# Fitting a helical minibinder to DHAR2

The target, the glutathione S-transferase DHAR2 from Brassicaceae, presents a surface where acidic and basic side chains lie among nonpolar ones. A binder must cover greasy patches without leaving the neighbouring charges stranded. Every structure and outcome here is computed rather than measured.

Target sequence: MALDICVKVAVGAPDVLGDCPFSQRVLLTLEEKKLPYKTHLINVSDKPQWFLDISPEGKVPVVKLDGKWVADSDVIVGLLEEKYPEPSLKTPPEFASVGSKIFGAFVTFLKSKDANDGSEKALVDELEALENHLKTHSGPFVAGEKITAVDLSLAPKLYHLEVALGHYKNWSVPESLTSVRNYAKALFSRESFENTKAKKEIVVAGWESKVNA

Starting minibinder: QDDEDEEREERYERLFFRFLRDFVPFARRIVRSGNPDHLEEFIDALVYAALGDEDDDDDDDYYDSRYYYRYLRAYGRAAYDSAADEYYFDNQ

Each round mutates the incumbent, the best design so far. Mutations always refer to the binder, which meets the target through helices 1 and 3.

## The two contact helices

With F17M/Y75S/A79P in round 1, predicted association deteriorates sharply, and no reliable pose emerges. Phe17 had rested against the target's Gly78 and Glu82, and Tyr75 against its Pro93 and Ala96. Serine shrinks that cover and proline may distort helix 3, but the effects cannot be separated.

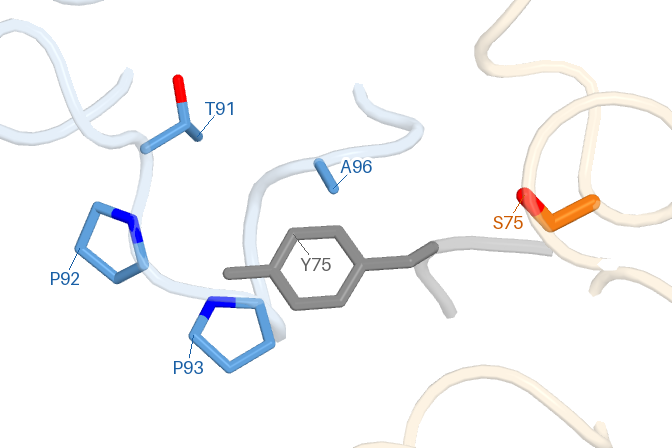
Y75S on the earlier pose near target Thr91, Pro93 and Ala96, with the old side chain gray, the new orange and target residues blue. Each close-up shows one of several predicted models, with close polar atoms joined by dashes; the text goes by what most predictions agree on, which may be fewer bonds.

When round 2 introduces F17L/V24T/Y88L/N91Y, the predicted verdict is improvement, and this becomes the incumbent. Leu17 keeps the old contacts and adds the target's Leu79, plausibly a better nonpolar fit. Tyr91 gains a hydrogen bond to target Lys59, Leu88 still meets Val107, and Thr24 keeps Asp72 but loses Val75. No single mutation can claim the gain.

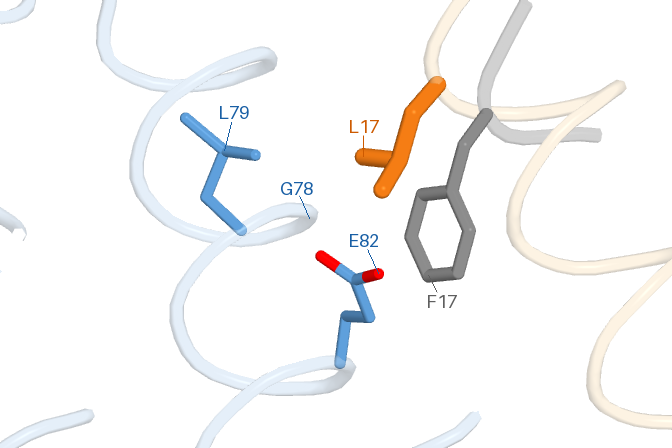
F17L beside target Gly78, Leu79 and Glu82.

## Helix 3 and its neighbours

The model suggests that F16Y/F89L/D90I, in round 3, leaves affinity lower than before. Phe89 nestles among the target's Cys20, Pro21, Phe22, Phe103, His160 and Trp207; leucine loses Cys20, Phe103 and His160, apparently too small for the pocket. Ile90 also forfeits a salt bridge to target Lys59, while position 16 hardly participates.

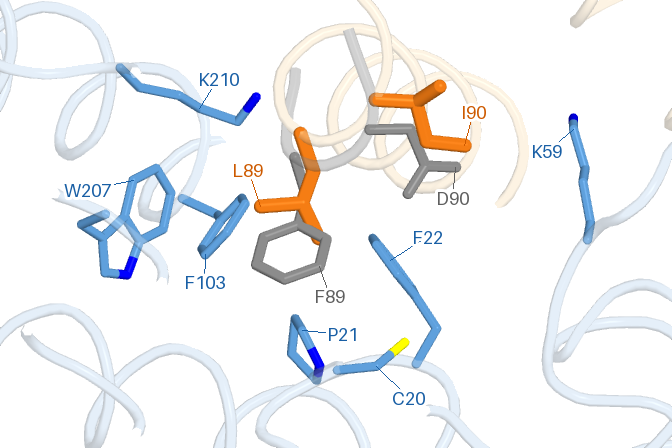
F89L/D90I with target Pro21, Phe22, Lys59, Phe103 and Trp207.

Round 4 tests S82D/D85A, and the prediction is detrimental. Asp82 trades serine's hydrogen bond to target Asp74 for salt bridges to Arg25 and Lys157, though it now sits near a like charge. Ala85 still touches the target's Phe22 and Phe103 but cannot pair with Lys157, a possible cost.

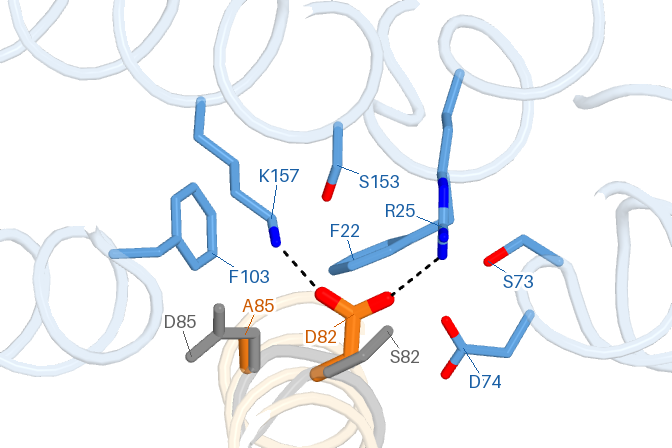
S82D/D85A with target Phe22, Arg25, Asp74 and Lys157.

With T24R/Y71W in round 5, modelled association weakens. Arg24 gains a salt bridge to target Asp72, and Trp71 stays against Pro93. However, binder Leu17 slips off the target's Leu79 and Glu82, and binder Glu9 loses Lys90. The larger side chains may displace helix 1.

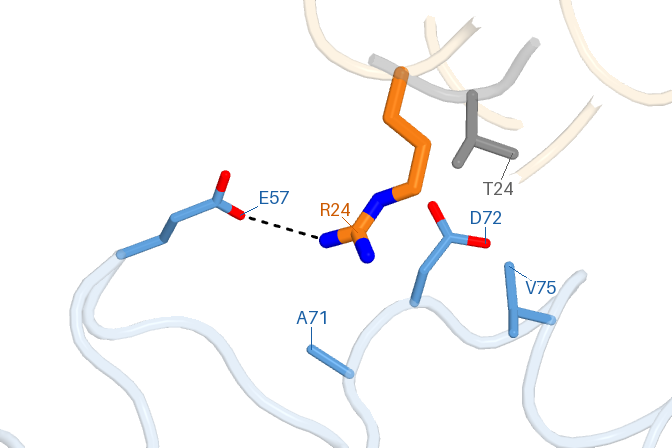
T24R near target Glu57, Asp72 and Val75.

For F16L/S82D in round 6, the computed verdict is improvement, and both mutations are carried forward. Leu16 makes no steady contact, while Asp82 again bridges the target's Arg25 and Lys157. Unlike round 4, Asp85 remains, suggesting that this basic patch favors both carboxylates together, although F16L may contribute.

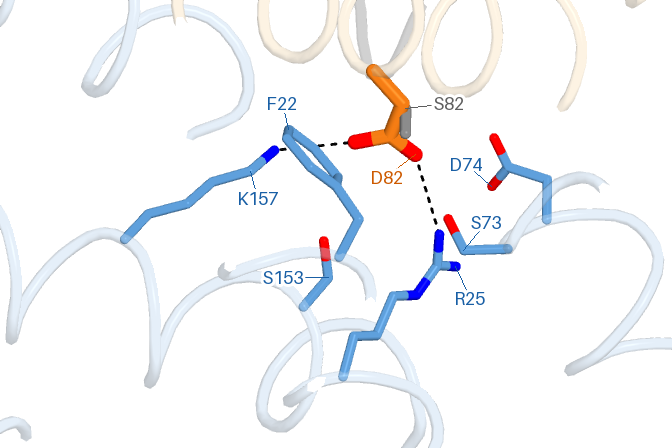
S82D among target Arg25, Asp74 and Lys157.

## Charged and nonpolar contacts across the face

The model suggests that R21E/A27L/Y71M/E86D, in round 7, leaves affinity far lower, with no dependable pose. In the incumbent, Arg21 lies against the target's Val75, Tyr71 against Pro93 and Glu86 against Phe22; Ala27 has no steady partner. Charge reversal at 21 or shortening at 86 could each be responsible.

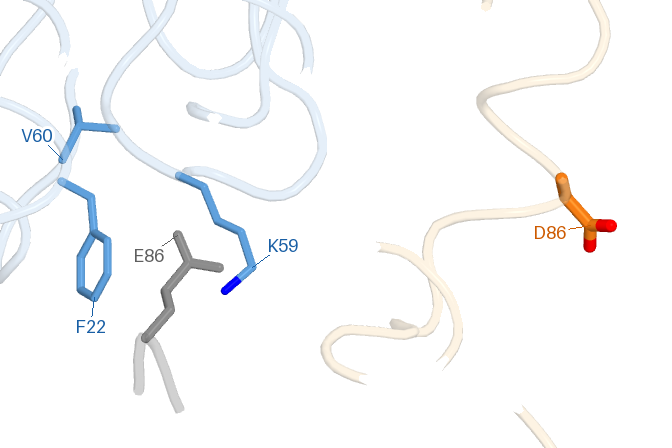
E86D on the earlier pose near target Phe22, Lys59 and Val60.

Round 8 tests E9Y/R28S/A74Q, predicted to be severely detrimental. The complex is too uncertain to inspect, but Glu9 had paired with the target's Lys90, and Arg28 with its Glu57 and Asp72. Neutral replacements cannot form these salt bridges. Ala74 had only grazed the target.

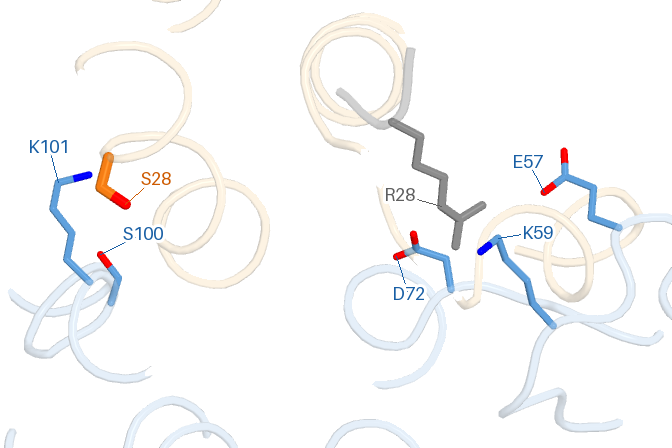
R28S on the earlier pose near target Glu57, Lys59 and Asp72.

With R21W/Y71M/D85L in round 9, predicted association falls steeply and the placement becomes unreliable. Leucine might suit the target's Phe22 and Phe103, but it cannot replace Asp85's salt bridge to Lys157. The side chains facing target Val75 and Pro93 change too, so the blame is unresolved.

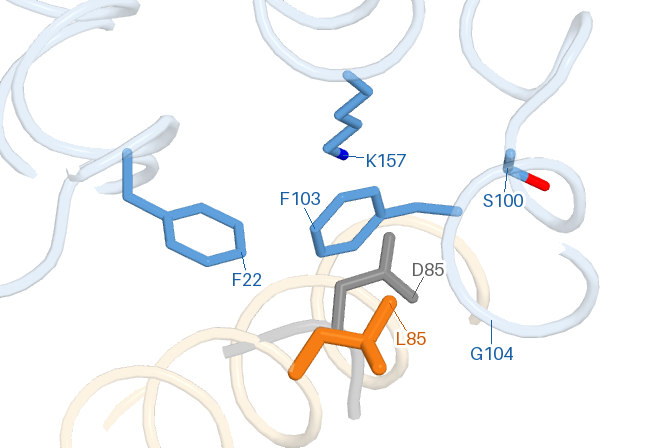
D85L near target Phe22, Phe103 and Lys157.

When round 10 introduces Y75H/D82Q/Q92W, predicted binding is essentially unchanged, and the incumbent stays. Gln82 replaces its salt bridges with a hydrogen bond to target Lys157 and avoids repulsion from Asp74. His75 retains only the target's Ala96, while Trp92 spreads over Val107, Lys111, Trp207 and Lys210. Gains and losses may cancel.

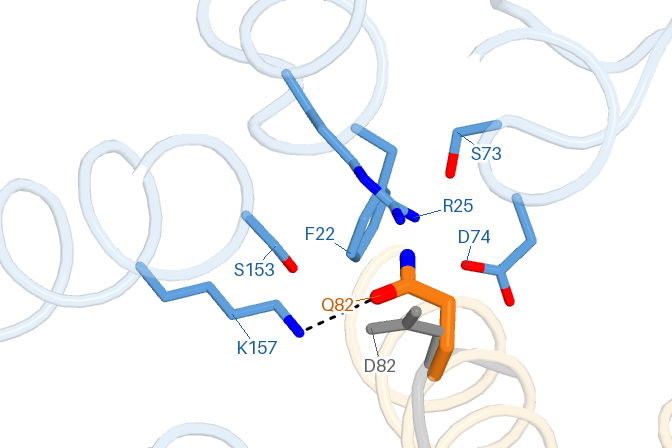
D82Q among target Arg25, Asp74 and Lys157.

## The rim around target Lys90 and Pro93

The model suggests that E13D/S65Y/A74I, in round 11, leaves affinity higher, making a new incumbent. Asp13 preserves the salt bridge to target Lys90, Tyr65 has no steady contact, and Ile74 only brushes the target's Pro93, Ala96 and Ser97. Binder Tyr71 gains target Glu94, but Tyr75 loses Pro93 and a hydrogen bond to the Thr91 backbone. These contacts do not readily explain the gain.

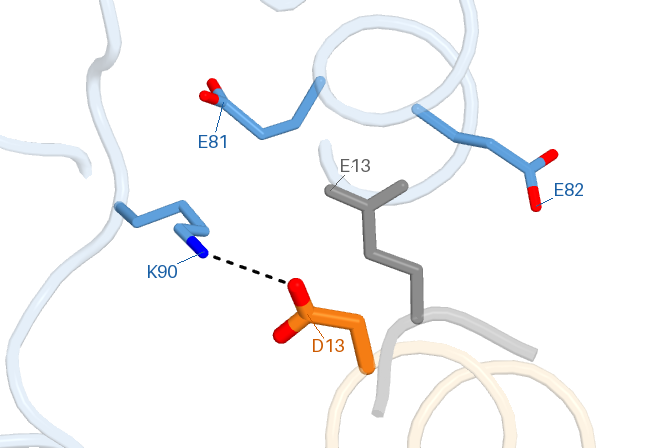
E13D near target Glu81, Glu82 and Lys90.

## The aromatic pocket and the flanking helices

Round 12 tests D85A/E86D, and the prediction is strongly detrimental, without a trustworthy pose. Both side chains had rested on the target's Phe22, and both become shorter. Alanine also gives up the charge facing Lys157, so packing and ion pairing may suffer together.

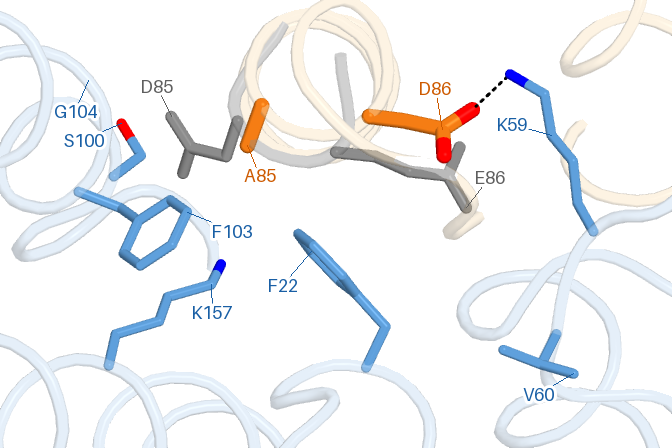
D85A/E86D near target Phe22, Phe103 and Lys157.

With I74L/E86R/F89H/Y91F in round 13, modelled association deteriorates greatly and no clear pose remains. Histidine puts a smaller, polar ring where Phe89 met the target's Phe103 and Trp207, and Arg86 reverses a charge beside its Phe22. These seem likelier causes than the changes at 74 and 91, which had only glancing contacts.

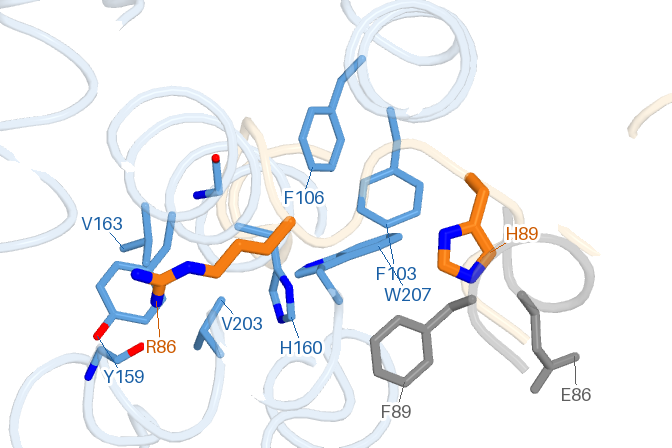
F89H/E86R on the earlier pose, with target Phe103, His160 and Trp207.

For Y12K/L17H/R21W/Y75R in round 14, the computed verdict is severe impairment, with the docking unresolved. Tyr12 had covered the target's Pro93, Leu17 its Leu79, Arg21 its Val75 and Tyr75 its Ala96. Offering these nonpolar partners charged, polar or bulkier groups plausibly spoils the fit.

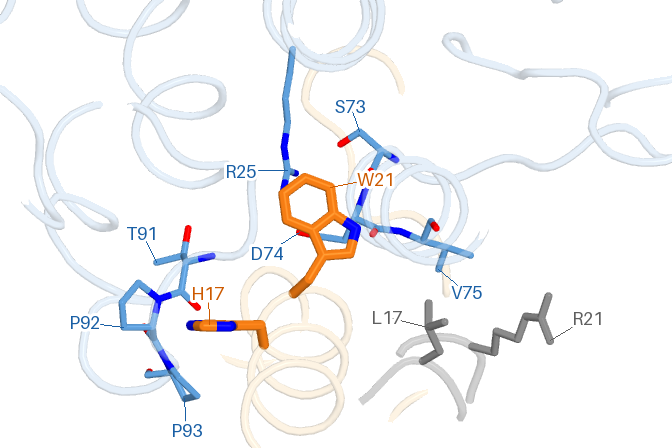
L17H/R21W on the earlier pose, with target Asp74, Val75 and Pro93.

The model suggests that L72M/A79I, in round 15, leaves affinity far lower and the pose uncertain. Leu72 had no steady target contact, and Ala79 merely skimmed target Asp74, so lost contacts explain little. Given the proline variant in round 1, position 79 may need a small, helix-favoring residue.

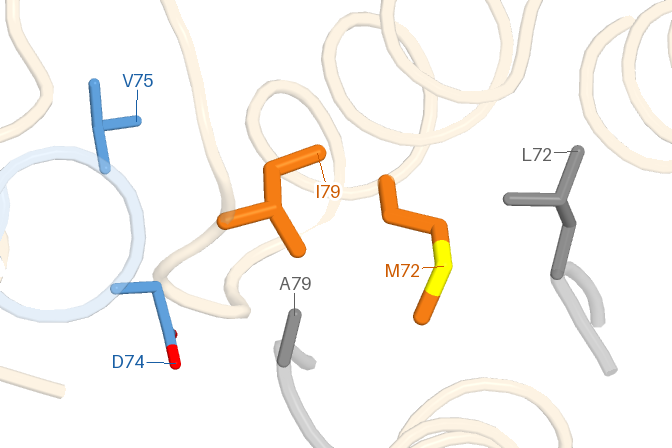
A79I/L72M on the earlier pose near target Asp74 and Val75.

Round 16 tests L88E/F89Y, predicted to be highly detrimental, with no credible complex. Glutamate brings charge to the site where Leu88 met target Val107, and tyrosine adds a hydroxyl to the ring in the pocket. Either polar group could be costly to bury.

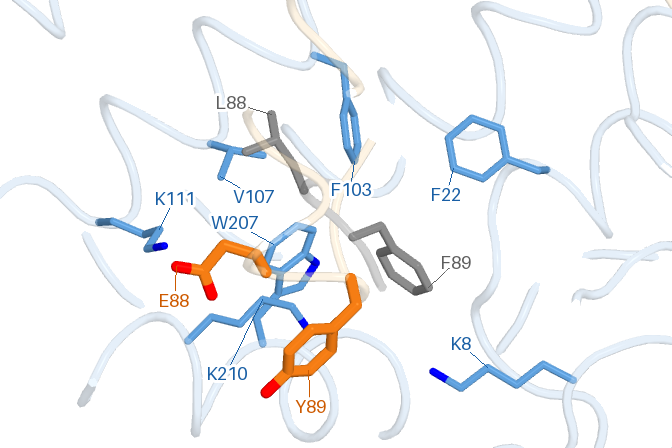
F89Y/L88E on the earlier pose near target Phe103, Val107 and Trp207.

With Y80F/D85A/D90N in round 17, predicted association declines. Position 80 has no steady contact either way. Ala85 retains only target Phe103, losing Phe22 and Lys157, and Asn90 lets go of Lys59. Removing the carboxylates from these lysines is the likely cost.

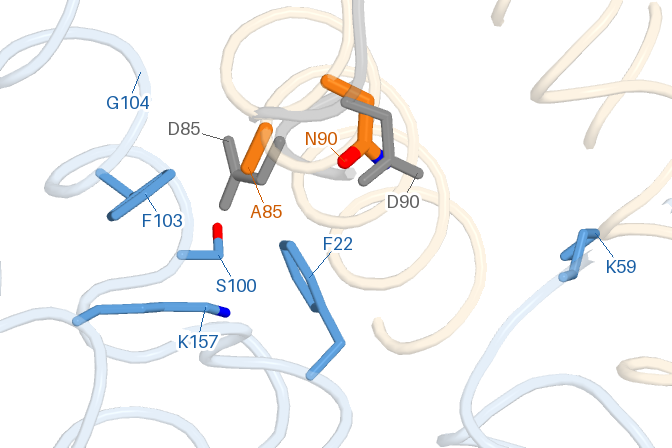
D85A/D90N near target Phe22, Lys59, Phe103 and Lys157.

## What the site asks of a binder

The best design is that of round 11, carrying E13D/F16L/F17L/V24T/S65Y/A74I/S82D/Y88L/N91Y. Its interface is confidently modelled, and it is predicted to bind far better than the start.

Final sequence: QDDEDEEREERYDRLLLRFLRDFTPFARRIVRSGNPDHLEEFIDALVYAALGDEDDDDDDDYYDYRYYYRYLRIYGRAAYDDAADEYLFDYQ

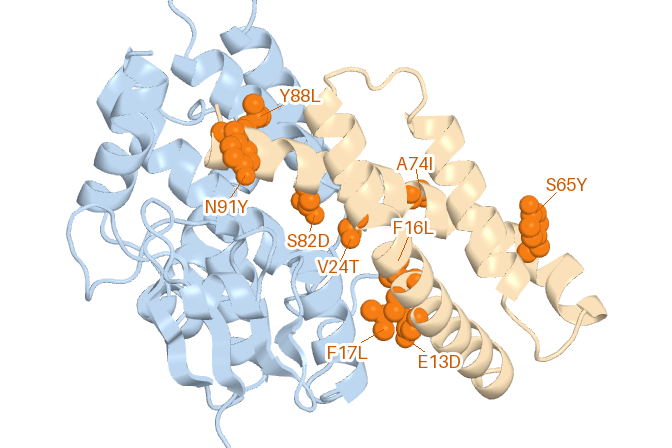
The final complex, with the target pale blue, the binder pale orange and side chains differing from the start as orange spheres.

Because mutations came in groups, the preferences at single positions are inferences. On helix 3, the predictions favor phenylalanine at 89, in the pocket formed by the target's Pro21, Phe103, His160 and Trp207, with leucine at 88 against Val107. They favor Asp85 facing target Lys157, Asp90 facing Lys59 and Glu86 against Phe22. Aspartate suits position 82, between target Arg25 and Lys157, although a variant with glutamine holds level.

On helix 1, they favor Leu17 against target Leu79, Arg21 against Val75, an acid at 13 for Lys90, and Arg28 for Glu57 and Asp72. Binder tyrosines at 12, 71 and 75 cover the rim around target Pro93 and Ala96.

The changes to avoid, by these predictions, are removing the carboxylate at 85 or 90, shortening or reversing Glu86, making Phe89 smaller or more polar, and replacing Ala79 with proline or a bulky residue.